What a Minibinder Needs to Engage a YncE Family Protein

A tryptophan, the only one in the target sequence, sits in a strand at the heart of this site. The target is a YncE family protein from Erythrobacteraceae, possibly a single domain of it, and the binder has 85 residues. Every structure and binding outcome here is a computer prediction, not a measurement.

Target: MSPDGSQLWVSSNRDNVAYRLDPDTLEVRAEVPTGKVPIRLAMHPGGDYVVSSNYGSGDLTVIDTSTDTVERTIPVSGSSEVAQVTLVFSEDGTRLYAAETATDTIAEVDFASGEVLRRLPTGPGDDGLAVID

Starting binder: ELAEFEADDLRVVVVEEDGKLYVDIYYNGNRVRFQLAPDGDPFNTNININLPDKKDKGYIDVDVYVDDDDDDDDPDVYIEVTYYR

Here is the predicted structure of the unmutated complex.
Amino acid sequence: MSPDGSQLWVSSNRDNVAYRLDPDTLEVRAEVPTGKVPIRLAMHPGGDYVVSSNYGSGDLTVIDTSTDTVERTIPVSGSSEVAQVTLVFSEDGTRLYAAETATDTIAEVDFASGEVLRRLPTGPGDDGLAVID
Amino acid sequence: ELAEFEADDLRVVVVEEDGKLYVDIYYNGNRVRFQLAPDGDPFNTNININLPDKKDKGYIDVDVYVDDDDDDDDPDVYIEVTYYR
Repeated sequence: MSPDGSQLWVSSNRDNVAYRLDPDTLEVRAEVPTGKVPIRLAMHPGGDYVVSSNYGSGDLTVIDTSTDTVERTIPVSGSSEVAQVTLVFSEDGTRLYAAETATDTIAEVDFASGEVLRRLPTGPGDDGLAVID
Repeated sequence: ELAEFEADDLRVVVVEEDGKLYVDIYYNGNRVRFQLAPDGDPFNTNININLPDKKDKGYIDVDVYVDDDDDDDDPDVYIEVTYYR
């Protein structure tokens, strides 16, 4: 394994998994099960975790990148009818923001505890989750 | 090929072969292929690719999805790229 400071993750809605690829060879290094329809991935700013937003199951799969295993699953929307799609970490990595596009809300999740702290109405009403302060 | 994205060392190509959809990922001179969902179900056809953006100390999120709802020259394939820093 050639450490170059980069990680390559591919989620598959077909397989309900997150694949980790070797960035030098593109060989599948790990296959990590997710919830249903892992439509987005977000990387923790420190690179220690990758989180999938699972459209089909309405939860988040937290993957520990040091072991390439599921650390935990965080319930969020709980339903595919909420259309949970885009996911982004806050700059300091303490919060996750999950877009609930069918209900026009953003779920603010405390990353350490997995608690949904509140739901915010969307401003422009799309996937503008780049950074929320 | 139905759609293509290229930036830096990354190239993502969506192709149809024998009635199936694939995404080919080219990175640093190597290639891997993943099959997209076979049924044209609009929620089964996304692959997300997260790479560190070496230029901006962040990462790149590449979404590949298919919109197959009309009778024209279907399916429509989209690649959306978001840069995080």

The binder's strand 5 pairs backbone to backbone with that tryptophan, Trp9, and with the target's Ser11, while strands 3 and 4 cover the target's Tyr19, Leu21 and Leu26. Every swap is made in the binder, and each variant is compared with the reference, the best design so far.

1. Problem: Binder Phe43 rests on target Tyr55, Asn44 grazes target Asn13, and Pro38 has no steady partner. What do the loop swaps P38A, F43N and N44S do together? Solution: The predicted effect is negative, so the reference stays. The pose shifts, and Asn43 only brushes target Ile39. Losing the aromatic contact may matter, but no swap is isolated.

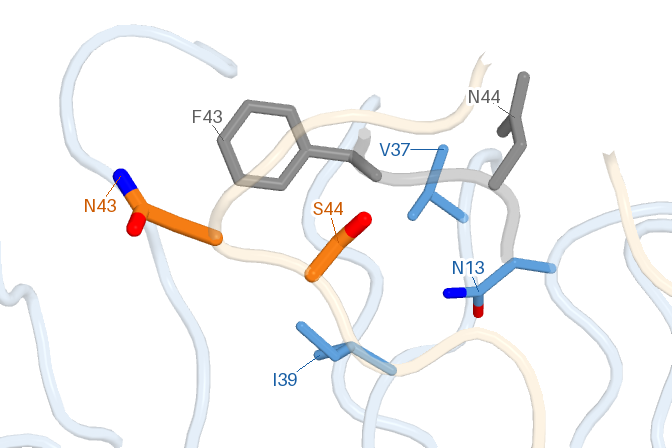
F43N and N44S near target Asn13, Val37 and Ile39, with the old binder laid onto the new pose (old side chains gray, new orange, target blue). Each close-up shows one of several predicted models, with close polar atoms joined by dashes; the text goes by what most predictions agree on, which may be fewer bonds.

2. Problem: Binder Phe34 covers target Val10, Tyr19 and Leu21, Tyr59 meets target Met43, and Asn46 skims the target around Ser12 and Ile39. How do F34Y, N46K and Y59F fare? Solution: They are expected to hurt badly and are dropped. No reliable binding arrangement emerges. A hydroxyl in a greasy patch or a lysine near target Arg40 could be responsible.

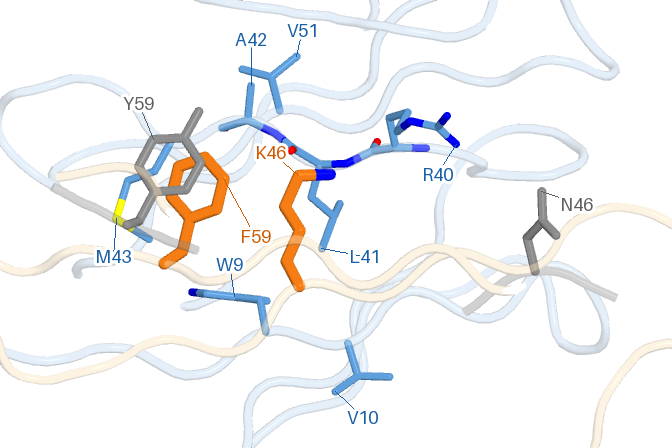
N46K and Y59F laid onto the earlier pose, near target Trp9, Arg40 and Met43.

3. Problem: Glu1, at the binder's tip, has no lasting target contact. What about E1S? Solution: The predicted effect is positive, and this becomes the reference. Ser1 has no partner either. Hydrogen bonds appear elsewhere, including binder Asn48 to the target's Leu41 backbone, but the contacts do not explain how the swap acts.

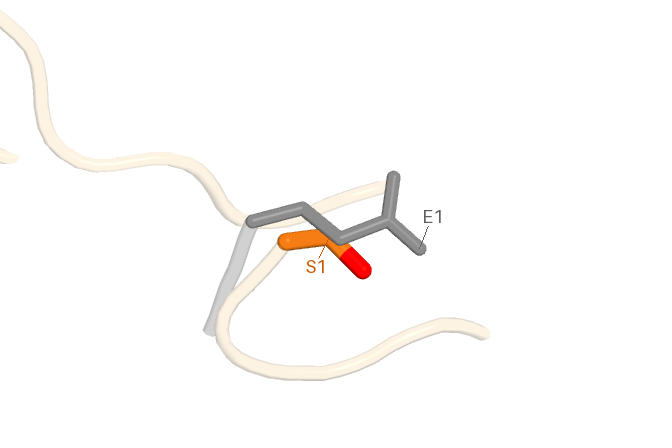
E1S, with no target residue close enough to draw.

4. Problem: Binder Asn50, in strand 5, pairs with target Trp9, lies against target Leu41 and hydrogen-bonds to its backbone. What follows from N50L? Solution: It is expected to help and is kept. Leucine preserves the pairing and nestles among target Leu41, Met43 and Val50. Covering these nonpolar side chains probably outweighs the lost hydrogen bond.

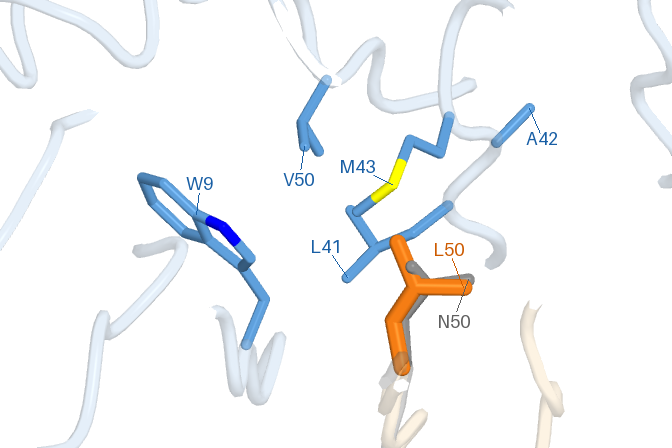
N50L among target Trp9, Leu41, Met43 and Val50.

5. Problem: Binder Pro42 lies in a loop, with no steady hold on the target. What does P42F do? Solution: The predicted effect is strongly negative, and the swap is discarded. Phenylalanine finds no partner, and the binder adopts a different pose. Proline's rigidity may shape the loop leading into strand 5.

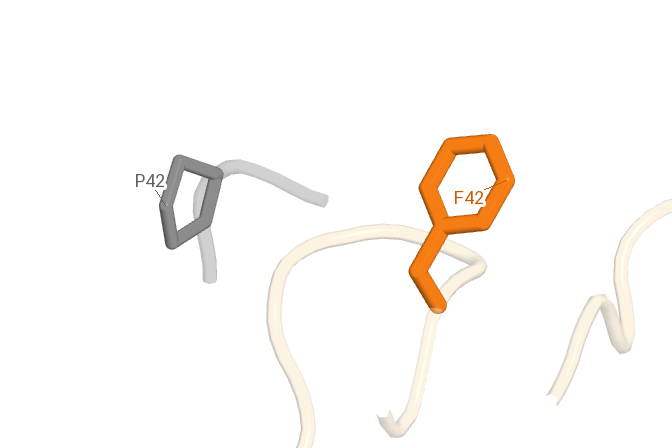
P42F, with the old binder laid onto the new pose and no target residue within drawing range.

6. Problem: Binder Phe43 leans on target Tyr55. What happens with F43Y? Solution: The predicted effect is neutral, so phenylalanine stays. Tyrosine keeps that contact and reaches target Val85, suggesting that either ring serves.

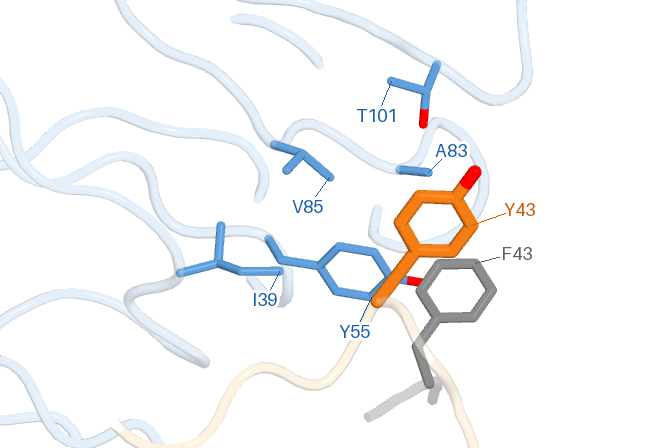
F43Y near target Ile39, Tyr55 and Val85.

7. Problem: Binder Pro52, toward the end of strand 5, touches target Gly5. How does P52W fare? Solution: It is expected to help and joins the reference. Trp52 pairs with the target's Gln7 backbone and lies against target Gln7, Met43, Gly46 and Gly47. Unlike proline, it has a backbone NH to donate, so the gain likely combines longer strand pairing with a broad ring over the glycines.

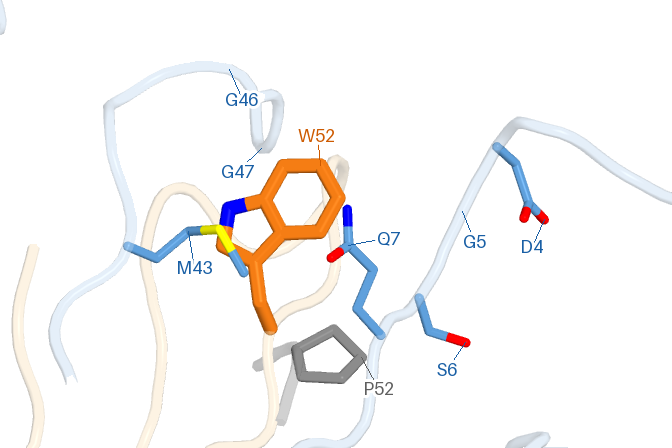
P52W beside target Gln7, Met43, Gly46 and Gly47.

8. Problem: Binder Ile25, in strand 3, contacts target Val10. What does I25M change? Solution: It is expected neither to help nor to hurt, and is not kept. Methionine meets target Leu8 and Leu26 instead, apparently an even trade of nonpolar contacts.

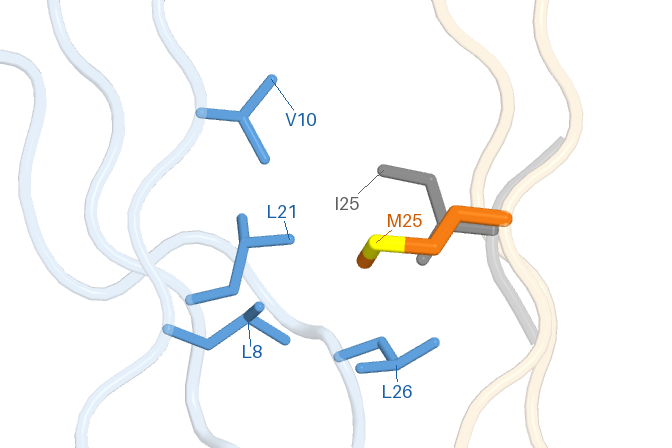
I25M among target Leu8, Val10, Leu21 and Leu26.

9. Problem: Binder Asp63, in strand 6, forms a salt bridge with target Arg40. What comes of D63T? Solution: The predicted effect is neutral, and aspartate remains. Threonine still touches the arginine, so the charge pairing seems to contribute little.

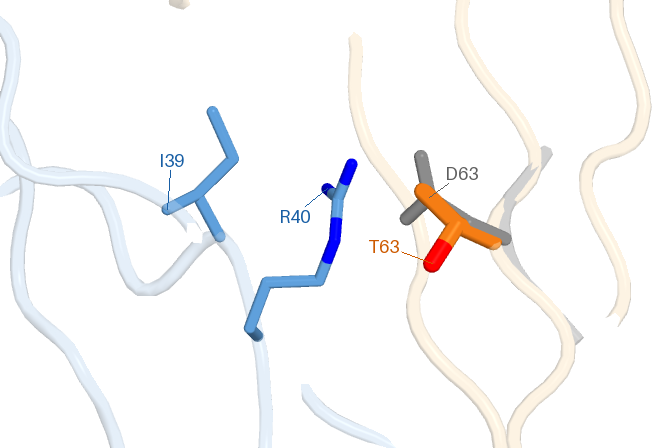
D63T beside target Ile39 and Arg40.

10. Problem: Binder Tyr59, in strand 6, covers target Ala42 and Met43 and hydrogen-bonds to the latter's backbone. And with Y59S? Solution: Predicted binding is about the same, and the reference stands. Serine loses these contacts, which may be dispensable because binder Leu50 and Trp52 also cover the methionine.

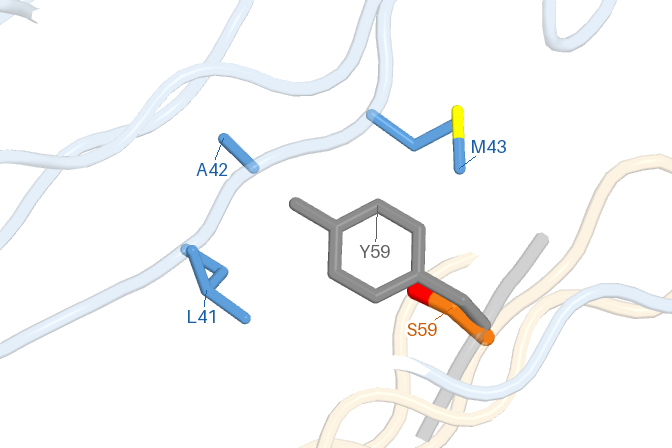
Y59S near target Leu41, Ala42 and Met43.

11. Problem: Binder Trp52 pairs with target Gln7 and covers target Met43, Gly46 and Gly47. How does W52Y compare? Solution: The predicted effect is neutral, so tryptophan stays. Tyrosine keeps all of this and adds a hydrogen bond to the target's Gly46 backbone. The shared pairing and flat ring seem to be what count.

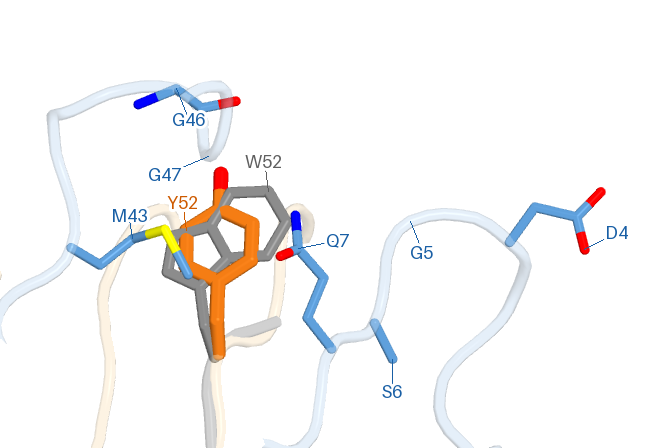
W52Y beside target Gln7, Met43, Gly46 and Gly47.

12. Problem: Binder Asp63 still has its salt bridge to target Arg40. What does D63F bring? Solution: No real change is expected, and it is set aside. The ring lies on target Ile39 and Arg40, while binder contacts with target Arg14 loosen. Charged, small and aromatic residues all appear acceptable here.

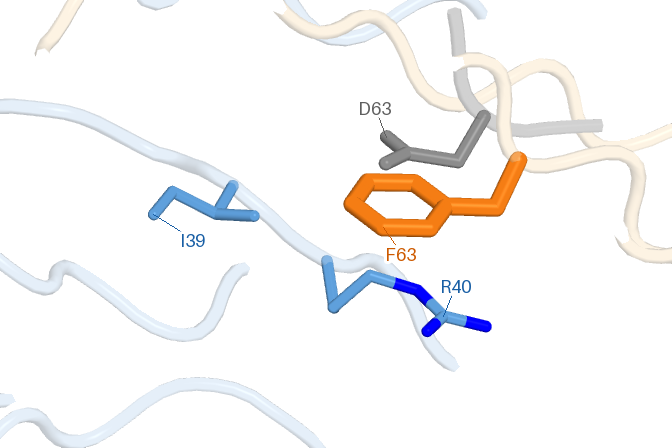
D63F beside target Ile39 and Arg40.

13. Problem: Binder Asn48, in strand 5, pairs with target Ser11, touches target Arg40 and hydrogen-bonds to the target's Leu41 backbone. What is the effect of N48W? Solution: It is expected to hurt greatly and is rejected. The pairing survives, but the bond to Leu41 goes, as do binder Asn46's bonds to target Asn13 and Ile39. The bulky ring probably disrupts a polar network that a small amide fits.

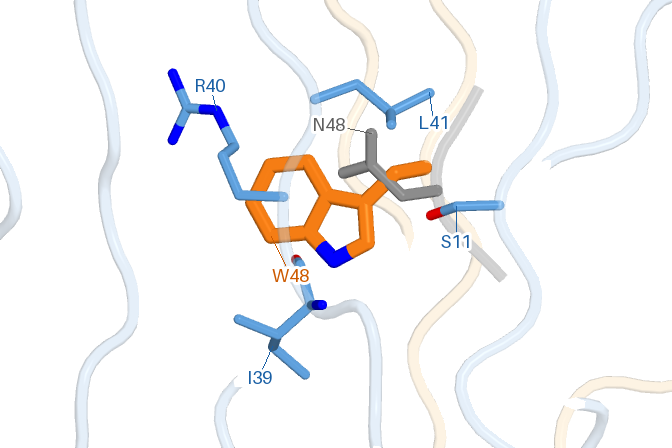
N48W among target Ser11, Ile39, Arg40 and Leu41.

14. Problem: Next along the strand, binder Ile49 sits on target Val10. How does I49W turn out? Solution: The predicted effect is strongly negative, so isoleucine stays. Tryptophan reaches target Leu8 as well, but binder Ile25, Asp53 and Tyr59 each lose a contact. The ring likely crowds its surroundings.

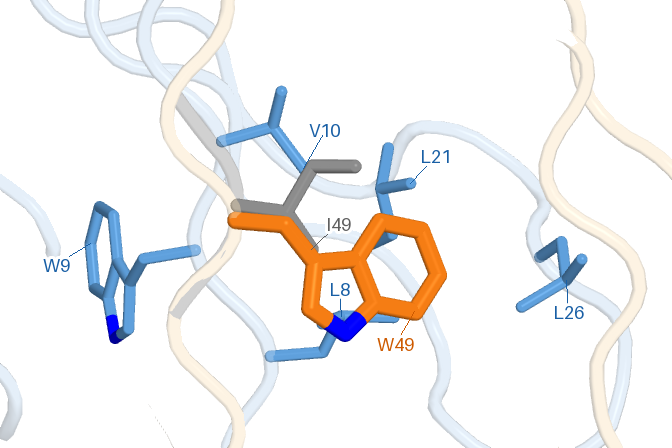
I49W near target Leu8, Val10, Leu21 and Leu26.

15. Problem: Binder Ile25 also rests on target Val10. What about I25L? Solution: The predicted effect is neutral, and the reference is unchanged. Leucine touches target Leu8 instead. As with methionine, nonpolar character seems more relevant than exact shape.

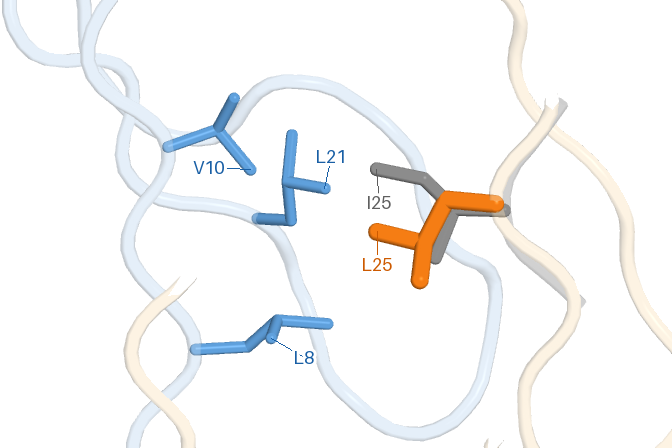
I25L near target Leu8, Val10 and Leu21.

16. Problem: Binder Asn28, in a loop, grazes target Pro23. What does N28M do? Solution: It is expected to make little difference and is not adopted. Methionine makes no lasting contact, so little seems gained or lost.

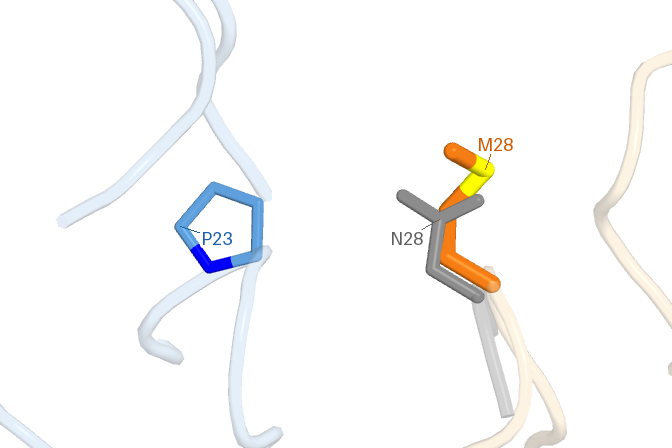
N28M near target Pro23.

17. Problem: Binder Tyr27, in strand 3, lies against target Pro23 and Leu26. What follows from Y27R? Solution: The predicted effect is positive, and the swap is carried forward. Arginine keeps the Leu26 contact and hydrogen-bonds to the target's Pro23 backbone, while binder Asn28 bonds to target Asp24. A long, positively charged hydrogen-bond donor plausibly suits this acidic loop.

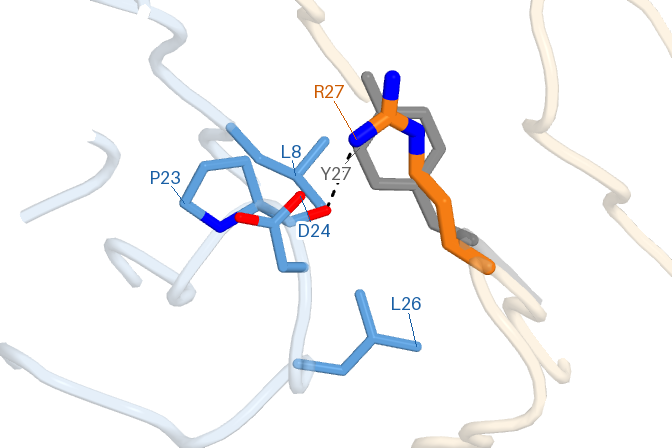
Y27R beside target Pro23, Asp24 and Leu26.

18. Problem: Binder Thr82, in strand 7, has no steady target partner. How does T82E fare? Solution: The predicted effect is neutral, and threonine is retained. Glutamate finds no partner either. Binder Glu80 loses a salt bridge to target Arg40, apparently at little cost.

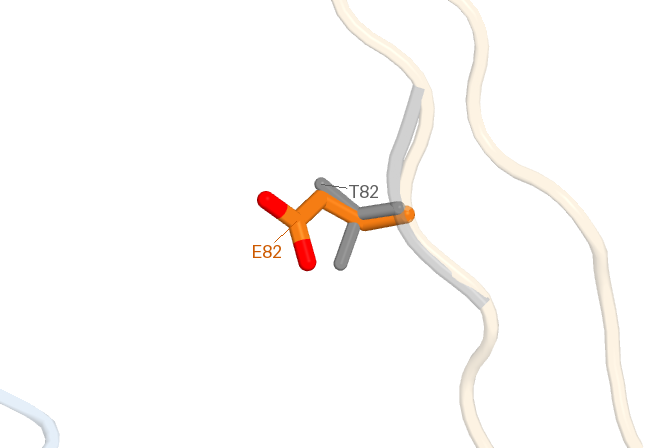
T82E, with no target residue near enough to show.

19. Problem: In the binder's loops, Leu36 brushes target Arg14 and Thr45 brushes target Asn13, while Phe5 in strand 1 has no steady contact. What do F5V, L36M and T45A do together? Solution: They are expected to help, and all are kept. Their own contacts hardly change, but binder Asn46 trades hydrogen bonds to target Asn13 and Ile39 for backbone pairing with Asn13. Extended pairing may explain the gain, though no single swap can be credited.

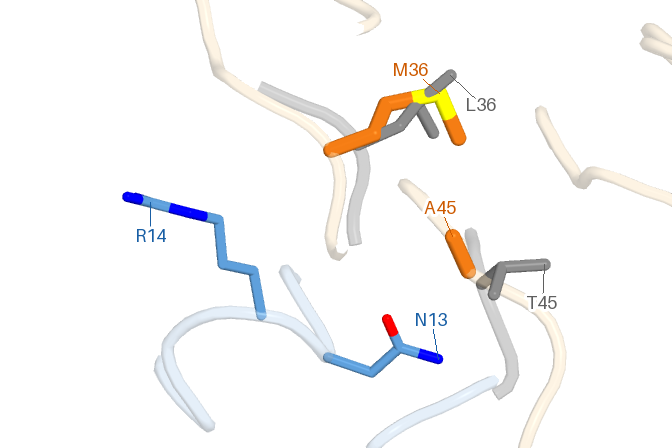
L36M and T45A near target Asn13 and Arg14.

The best design overall carries E1S, F5V, Y27R, L36M, T45A, N50L and P52W. It is predicted to bind far better than the start, with a confidently modelled interface.

Final binder: SLAEVEADDLRVVVVEEDGKLYVDIYRNGNRVRFQMAPDGDPFNANINILLWDKKDKGYIDVDVYVDDDDDDDDPDVYIEVTYYR

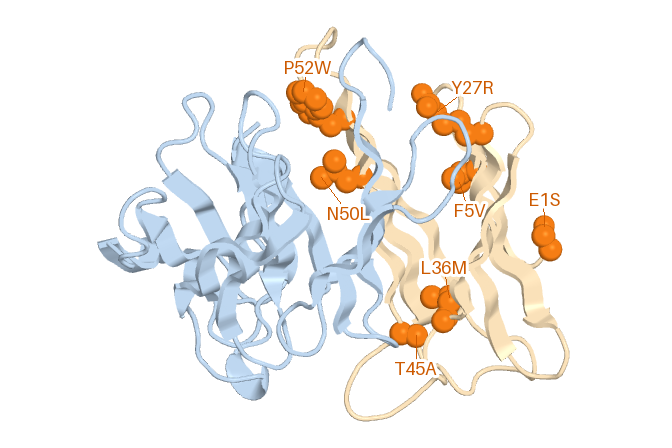
The final complex, with the target pale blue, the binder pale orange and side chains that differ from the start as orange spheres.

What does this target want? The predictions favor a long paired strand, with binder residues 46, 48, 50, 52 and 54 meeting the backbones of target Asn13, Ser11, Trp9, Gln7 and Gly5. Along it they favor a small polar asparagine at 48, a compact isoleucine at 49, a nonpolar leucine at 50, and tryptophan or tyrosine at 52. At binder position 27 they favor arginine, which in the final model also forms a salt bridge with target Asp24. Binder Phe34 covers the nonpolar patch around target Val10 and Leu21, though it is never tested alone.

Binder position 25 accepts the aliphatic side chains tried, 43 takes phenylalanine or tyrosine, and 59 and 63 look permissive. The predictions argue against tryptophan at 48 or 49, proline at 52, and phenylalanine in place of the loop's Pro42.